Target, a nuclear transport factor 2 family protein from Nocardioides: MGQQAEIERRVARLYAEYARAVDDGDLVALRAMVADDVVITRGGETFPGVEEFMAVYQGVVDAGVPCQHAVTGLLVDATPGGGLRVRAYFRALFFDATGTRLVVGRYDDDLVEVDGHLRFAHKRNLVERVVALPASSI

Starting nanobody: EVQLVESGGGLVQPGGSLRLSCVGSGRPSAGYIWGWYRQAPGQEPEFLARIFYTGYTNYADSVKGRFTISRDLAKSTVYLQMDYLKPEDTAVYYCNAYDFFTGDSAWGQGTQVTVSS

The predicted pose of the binder on its target:
């Protein structure tokens, strides 16, 4: 089994863990997934550093809106600097009491390895559509 | 949808102070990140300051120590206190509210600040 296949397996696991951490509000897990100098870019805004990264996701947790993220179509490429570039599709459902929103977009992320662990160095969340749906019931 | 209205701009002498206000309406409460930007003619917009839901603040190096962002949640208002103003602070100042869920930003109309003797 080639080194590329092992890298792709590790990346796929990271994205599964990321999606679950966001959905579960697991800020400890999210902090562990990022480099100390992480940057997040979303919707034209850039949030440099771990403190702004964590403040963004603390806001998500504090909103208390149940959600589920799906990540598909992972492509992993080596970068000239020795890191990884990962491109993927995402869909996120936000189940607000007054209505459900489906956010559709792409990730275009830079990963680095720190002490044997893959971490986000730059997370680029490219929102492409927000679709309003009726409120759901379970 | 959030709508933002800035106020408090004007003409001030070097070394002086101004306080900008940005009143928001129609906003959901918890998911917004508020910020201030400025743009001088012929230049790219410049980030100045932001305040997160948690109260965490961050500043551009160019204004750190001179500008202070604050908020009054009861009034849905964000402020930029600008002290020790310099001619290079002359610009149109914009407030911004970023919705993390949609990735959309709302912008005010801008307010002119002119620092001149």
């Amino acid at each position: 089994m080639g080194q590329q296949a092992e890298i792709e397996r590790r990346v796929a696991r990271l994205y599964a863990e990321y999606a679950r951490a966001v959905d579960d509000g697991d800020l400890v897990a999210l902090r562990a997934m990022v480099a100390d100098d992480v940057v997040i870019t979303r919707g034209g805004e850039t949030f440099p550093g771990v403190e702004e990264f964590m403040a963004v996701y603390q806001g998500v947790v504090d909103a208390g809106v149940p959600c589920q993220h799906a990540v598909t179509g992972l492509l992993v490429d080596a970068t000239p600097g020795g890191g990884l570039r990962v491109r993927a599709y995402f869909r996120a459902l936000f189940f607000d009491a007054t209505g459900t929103r489906l956010v559709v977009g792409r990730y275009d992320d830079d990963l680095v390895e720190v002490d044997g662990h893959l971490r986000f160095a730059h997370k680029r969340n490219l929102v492409e559509r927000v679709v309003a749906l009726p409120a759901s019931s379970i | 949808e959030v709508q933002l209205v800035e106020s408090g701009g004007g003409l001030v002498q070097p070394g002086g102070s101004l306080r900008l206000s940005c009143v928001g309406s129609g906003r959901p409460s918890a998911g917004y990140i508020w910020g201030w930007y400025r743009q001088a003619p012929g230049q790219e917009p410049e980030f100045l300051a932001r305040i997160f839901y948690t109260g965490y603040t961050n500043y551009a190096d160019s204004v750190k120590g001179r500008f202070t962002i604050s908020r009054d949640l009861a009034k849905s208002t964000v402020y930029l206190q600008m002290d020790y103003l310099k001619p290079e602070d002359t610009a149109v100042y914009y407030c911004n509210a970023y919705d993390f869920f949609t990735g959309d930003s709302a912008w005010g109309q801008g307010t002119q600040v002119t620092v001149s003797s």

The site spans target strands carrying Arg42, Glu45 and Phe47, a helical stretch from Glu51 to Ala63, and strand residues Phe94, Arg101 and Val130. The nanobody's CDR2 lies against Phe47 and the helical stretch, while CDR3 hydrogen-bonds to Arg42. Numbering is sequential along each chain, not by an antibody scheme. All structures and binding effects here are computed estimates, and none is measured. Each round mutates the reference, the best design so far.

In round 1, T54N keeps predicted binding about steady. Asparagine rests against the target's Gln58 as threonine does, so this CDR2 position appears to accept either small polar side chain. The reference stays.

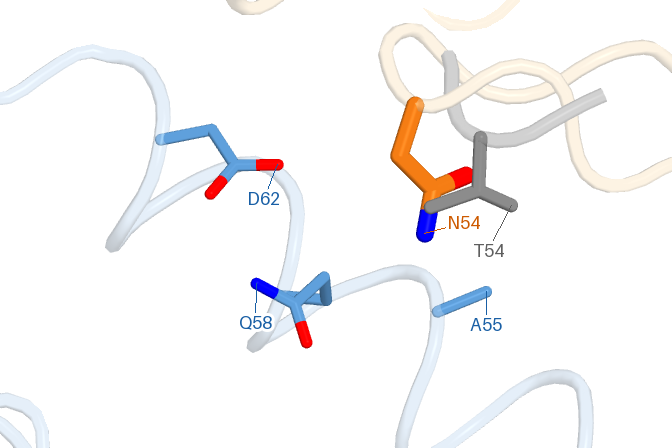
T54N near target Ala55, Gln58 and Asp62, with the old side chain gray, the new one orange and target residues blue. Dashes in these pictures mark polar contacts in a single prediction; some don't hold up in repeat predictions, and the text doesn't count them.

Round 2 tries R50I/F100M. Predicted affinity drops sharply, and no reliable complex emerges. In the reference, binder Arg50 forms salt bridges with target Glu45 and Glu52, and binder Phe100 touches target Val60. Isoleucine cannot pair with those acids, a plausible cause, though losing the aromatic ring may also matter.

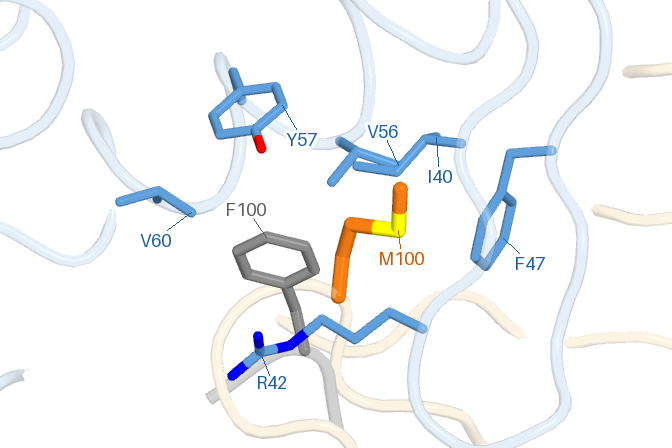
F100M laid onto the earlier pose, near target Ile40, Arg42, Phe47 and Val60.

The round 3 binder, with I33Y/Y56I, should bind less tightly than the reference. The new side chains keep their respective target partners, Phe47 and Glu51. However, binder Arg50 loses its salt bridge to target Glu52, and binder Tyr98 loses contact with Phe47 and the Arg42 backbone. A bulkier residue 33 may crowd these neighbors.

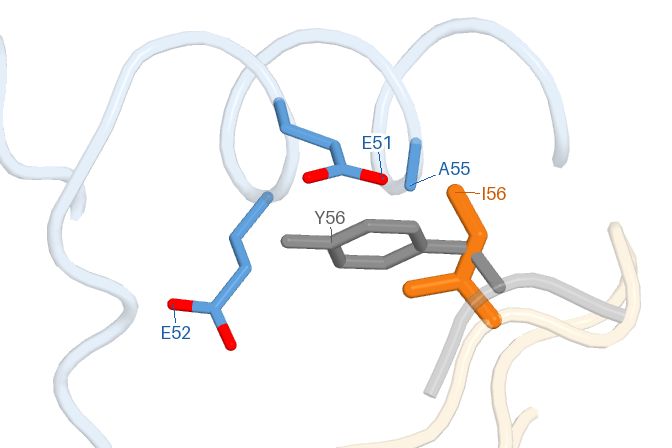
Y56I beside target Glu51, Glu52 and Ala55.

In round 4, F52R alone greatly lowers predicted binding and leaves the pose uncertain. Binder Phe52 lies against target Phe47, Glu52 and Ala55. Despite the nearby acid, a long, charged side chain seems a poor replacement for a compact ring on this partly nonpolar patch.

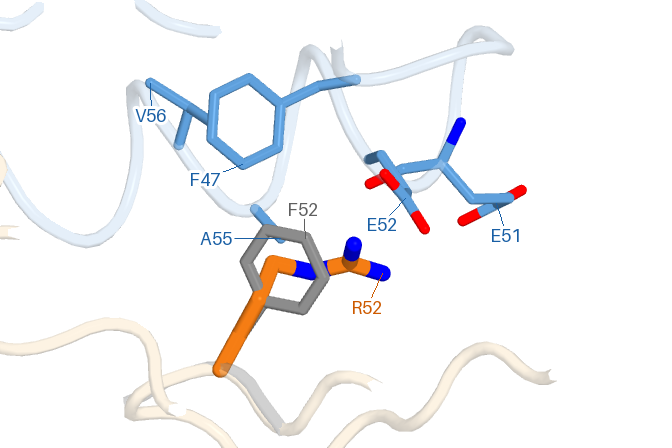
F52R laid onto the earlier pose, near target Phe47, Glu52 and Ala55.

Round 5 combines F52R/T102Y. Computed affinity is again far lower, with no dependable placement. Binder Thr102 ordinarily touches target Val130. Tyrosine there offers no rescue, and since F52R suffices for the drop, its own effect is unknown.

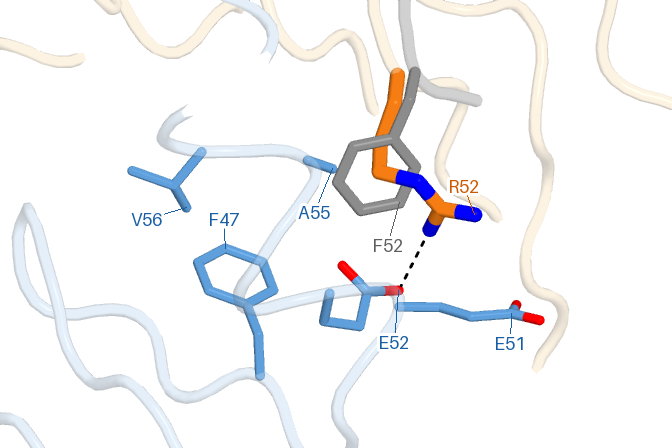
F52R among target Phe47, Glu51, Glu52, Ala55 and Val56.

With G103W, the round 6 binder should bind about as tightly as the reference. Glycine only grazes target Arg42 and Gly43, whereas tryptophan covers them and reaches Phe90, Asn125 and Val127. Meanwhile binder Phe101 leaves target Phe94, and binder Thr102 leaves Val130. The gains and losses may cancel, and the mutation is not kept.

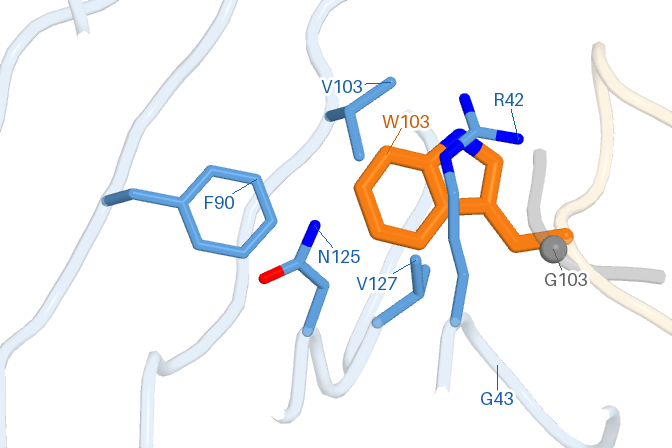
G103W with target Arg42, Gly43, Phe90, Asn125 and Val127.

In round 7, T54Y/F101H lowers predicted binding. Binder Tyr54 adds target Asp62 to its Gln58 contact, but neighboring Tyr53 loses Asp62. Binder Phe101 sits against target Ala63, Phe94 and Arg101, with its backbone hydrogen-bonded to Arg42; histidine loses the bond and merely brushes that surface. A polar ring may suit it poorly, although the mutations are not separated.

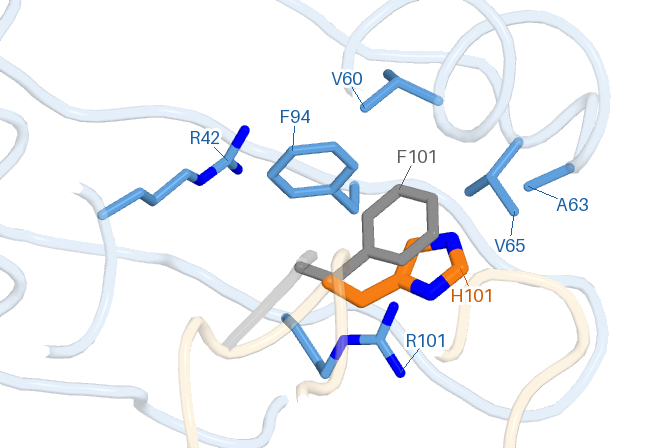
F101H near target Arg42, Ala63, Phe94 and Arg101.

Round 8 takes Y98R/G103L. Predicted affinity falls steeply, and the nanobody finds no convincing pose. Binder Tyr98 lies across target Arg42, Glu45 and Phe47, so arginine removes a ring and would bring positive charge beside Arg42. Since position 103 tolerates tryptophan, Y98R is the likelier cause.

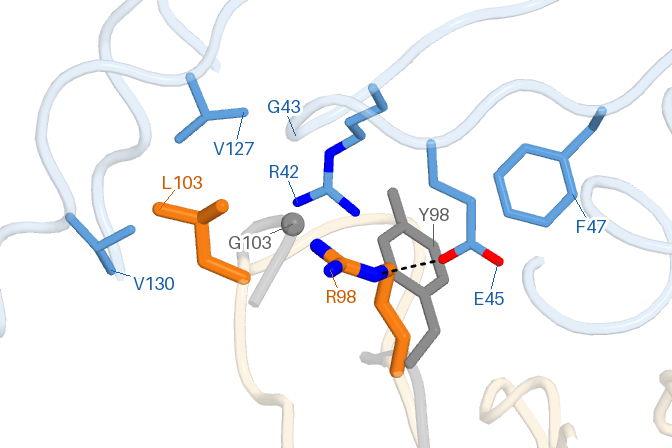
Y98R/G103L near target Arg42, Gly43, Glu45, Phe47 and Val127.

The round 9 binder, with A30S/G31A, should bind more tightly than the reference. Neither original CDR1 residue holds a steady target contact. Now Ser30 hydrogen-bonds to the backbone of target Ala63, and binder Ala31 lightly meets target Gly59 and Ala63. Small additions may help CDR1 settle against the helix. This becomes the reference.

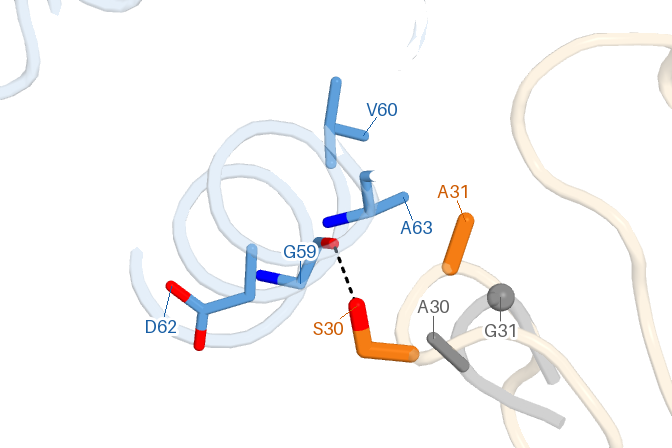
A30S/G31A beside target Gly59, Val60, Asp62 and Ala63.

In round 10, N58E/D99S sharply lowers predicted binding. Binder Asn58 hydrogen-bonds to target Glu52, and glutamate replaces that bond with a close pairing of negative charges. At binder position 99, a faint contact with target Arg101 gives way to one with Arg42, and binder Tyr98 slips off Phe47. Repulsion is the most obvious explanation, though D99S may contribute.

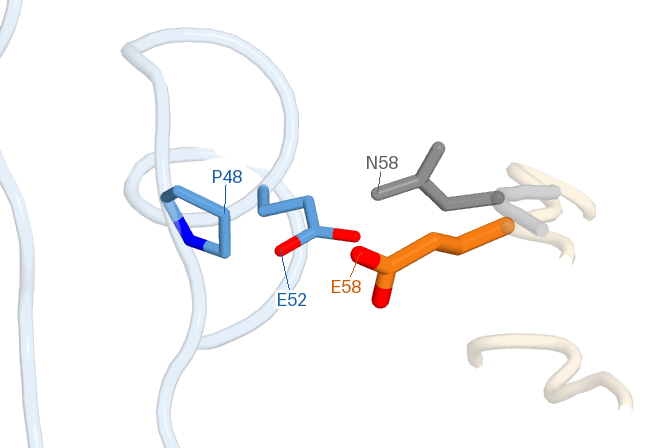
N58E near target Pro48 and Glu52.

Round 11 tests Y98F. Relative to the reference, predicted affinity rises. Removing the hydroxyl gives up a hydrogen bond to the target's Arg42 backbone, but the ring lies against Arg42, Gly43, Glu45 and Phe47. Packing therefore seems to matter more here than that bond. Y98F is carried forward.

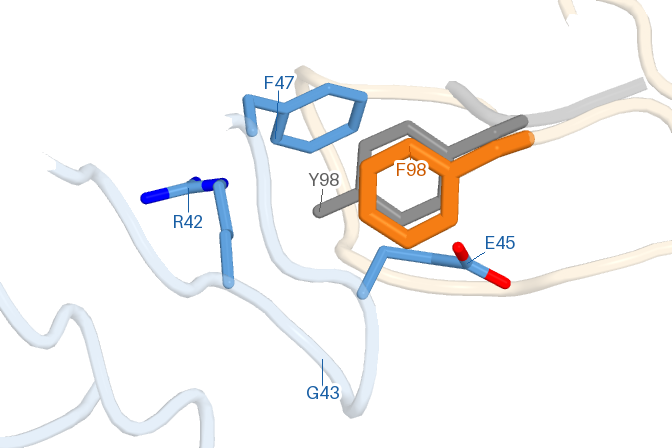
Y98F with target Arg42, Gly43, Glu45 and Phe47.

With Y56V/F101I, the round 12 binder should bind more strongly than the reference. Binder Val56 retains target Glu51 and Ala55 but drops Glu52. Binder Ile101 keeps the backbone bond to Arg42 and the contact with Phe94, giving up Val60, Ala63 and Val65. The reduced contacts do not explain the gain. Both mutations are kept.

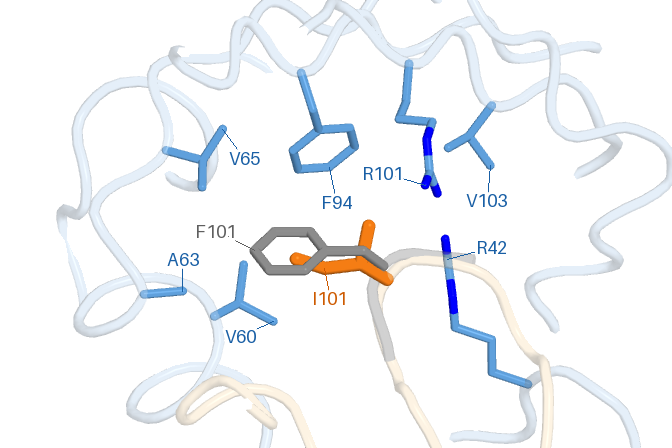
F101I near target Arg42, Val60, Ala63, Val65 and Phe94.

In round 13, S30Y/T102M lowers predicted binding. In the reference, binder Ser30 hydrogen-bonds to the backbone of target Gly59 and Ala63; tyrosine instead leans on Ala63 and Val65. Binder Met102 adds target Arg101 and Val103 to its Val130 contact, while binder Ala31 and Thr54 lose helix contacts. The larger side chains may shift the loops, but neither is tested alone.

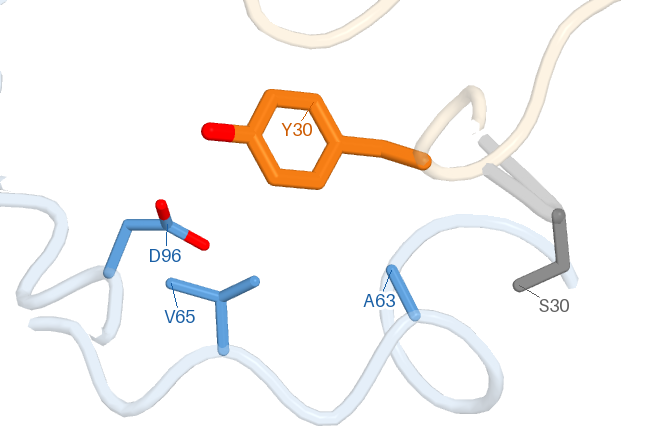
S30Y near target Ala63, Val65 and Asp96, with the old binder laid onto the new pose.

Round 14 brings S30A/F52H. Predicted affinity is raised. Restoring the binder's Ala30 sacrifices serine's hydrogen bonds but preserves contact with target Gly59 and Asp62. Binder His52 loses target Val56, stays against Phe47 and Ala55, and gains a hydrogen bond to Glu52. A ring that also bonds to the acid plausibly suits this mixed patch, though the credit belongs to the pair. This is the new reference.

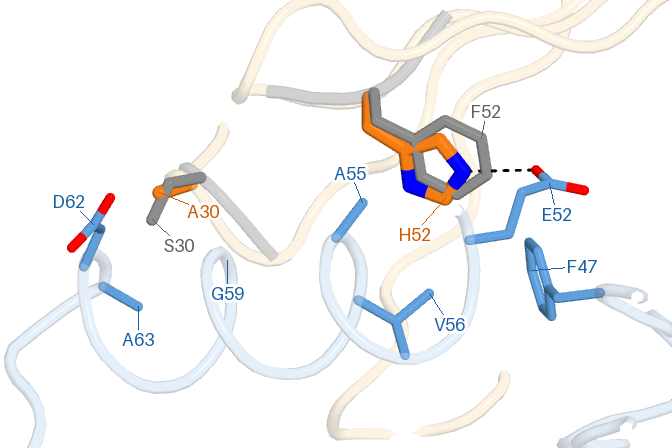
S30A/F52H with target Phe47, Glu52, Ala55, Gly59 and Asp62.

The round 15 binder, with Y53W/N58T, should bind about as well as the reference. Binder Trp53 adds a hydrogen bond to target Asp62 and a contact with Gly59, while binder Thr58 preserves asparagine's bond to target Glu52. The extra contacts bring no clear benefit, and the reference stays.

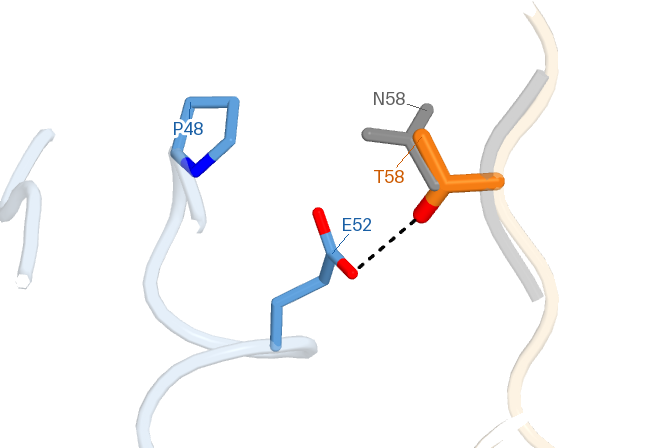
N58T near target Pro48 and Glu52.

In round 16, S29L/F98Q greatly lowers predicted binding. Binder Leu29 loses serine's faint contact with target Ala63. Binder Gln98 hydrogen-bonds to target Arg42 and Gly43 but no longer covers Glu45 or Phe47, and binder Ala30 and Phe100 also lose contacts. Consistent with the other variants at 98, polar bonds seem a poor substitute for the ring, although S29L may share the blame.

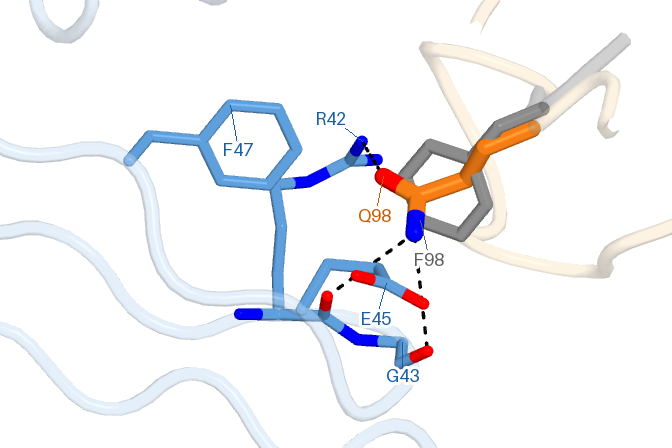
F98Q with target Arg42, Gly43, Glu45 and Phe47.

The best design is the round 14 reference, carrying G31A/F52H/Y56V/Y98F/F101I. It has a confidently modelled interface and is predicted to bind far better than the start.

Final sequence: EVQLVESGGGLVQPGGSLRLSCVGSGRPSAAYIWGWYRQAPGQEPEFLARIHYTGVTNYADSVKGRFTISRDLAKSTVYLQMDYLKPEDTAVYYCNAFDFITGDSAWGQGTQVTVSS

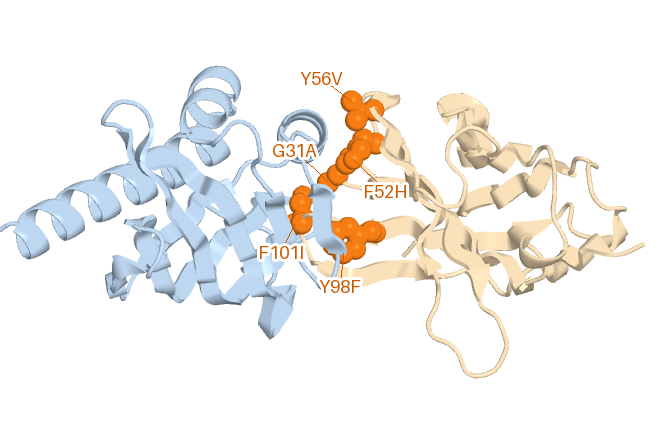
The final complex, with the target pale blue, the binder pale orange and side chains that differ from the start as orange spheres.

The predictions favor a binder that packs around target Phe47 and Arg42 and offers polar partners to Glu52. Binder position 98 wants an aromatic ring, preferably phenylalanine, and 52 a compact ring, with histidine also able to bond to Glu52. The best design retains Arg50 for its salt bridge, Ile33 against Phe47, and Phe100 against target Ile40, Phe47, Val56 and Val60. Binder position 58 appears to suit a neutral hydrogen-bonding residue, 101 a hydrophobic one against target Phe94, and 30 and 31 small residues beside the helix. Valine serves at binder position 56.

The predictions argue most directly against arginine at binder position 52. On evidence from paired mutations, they also disfavor removing Arg50, an acid at 58, arginine or glutamine at 98, histidine at 101, and tyrosine at 30 or 33. Extra contact from tryptophan at 53 or 103 brings no clear predicted gain.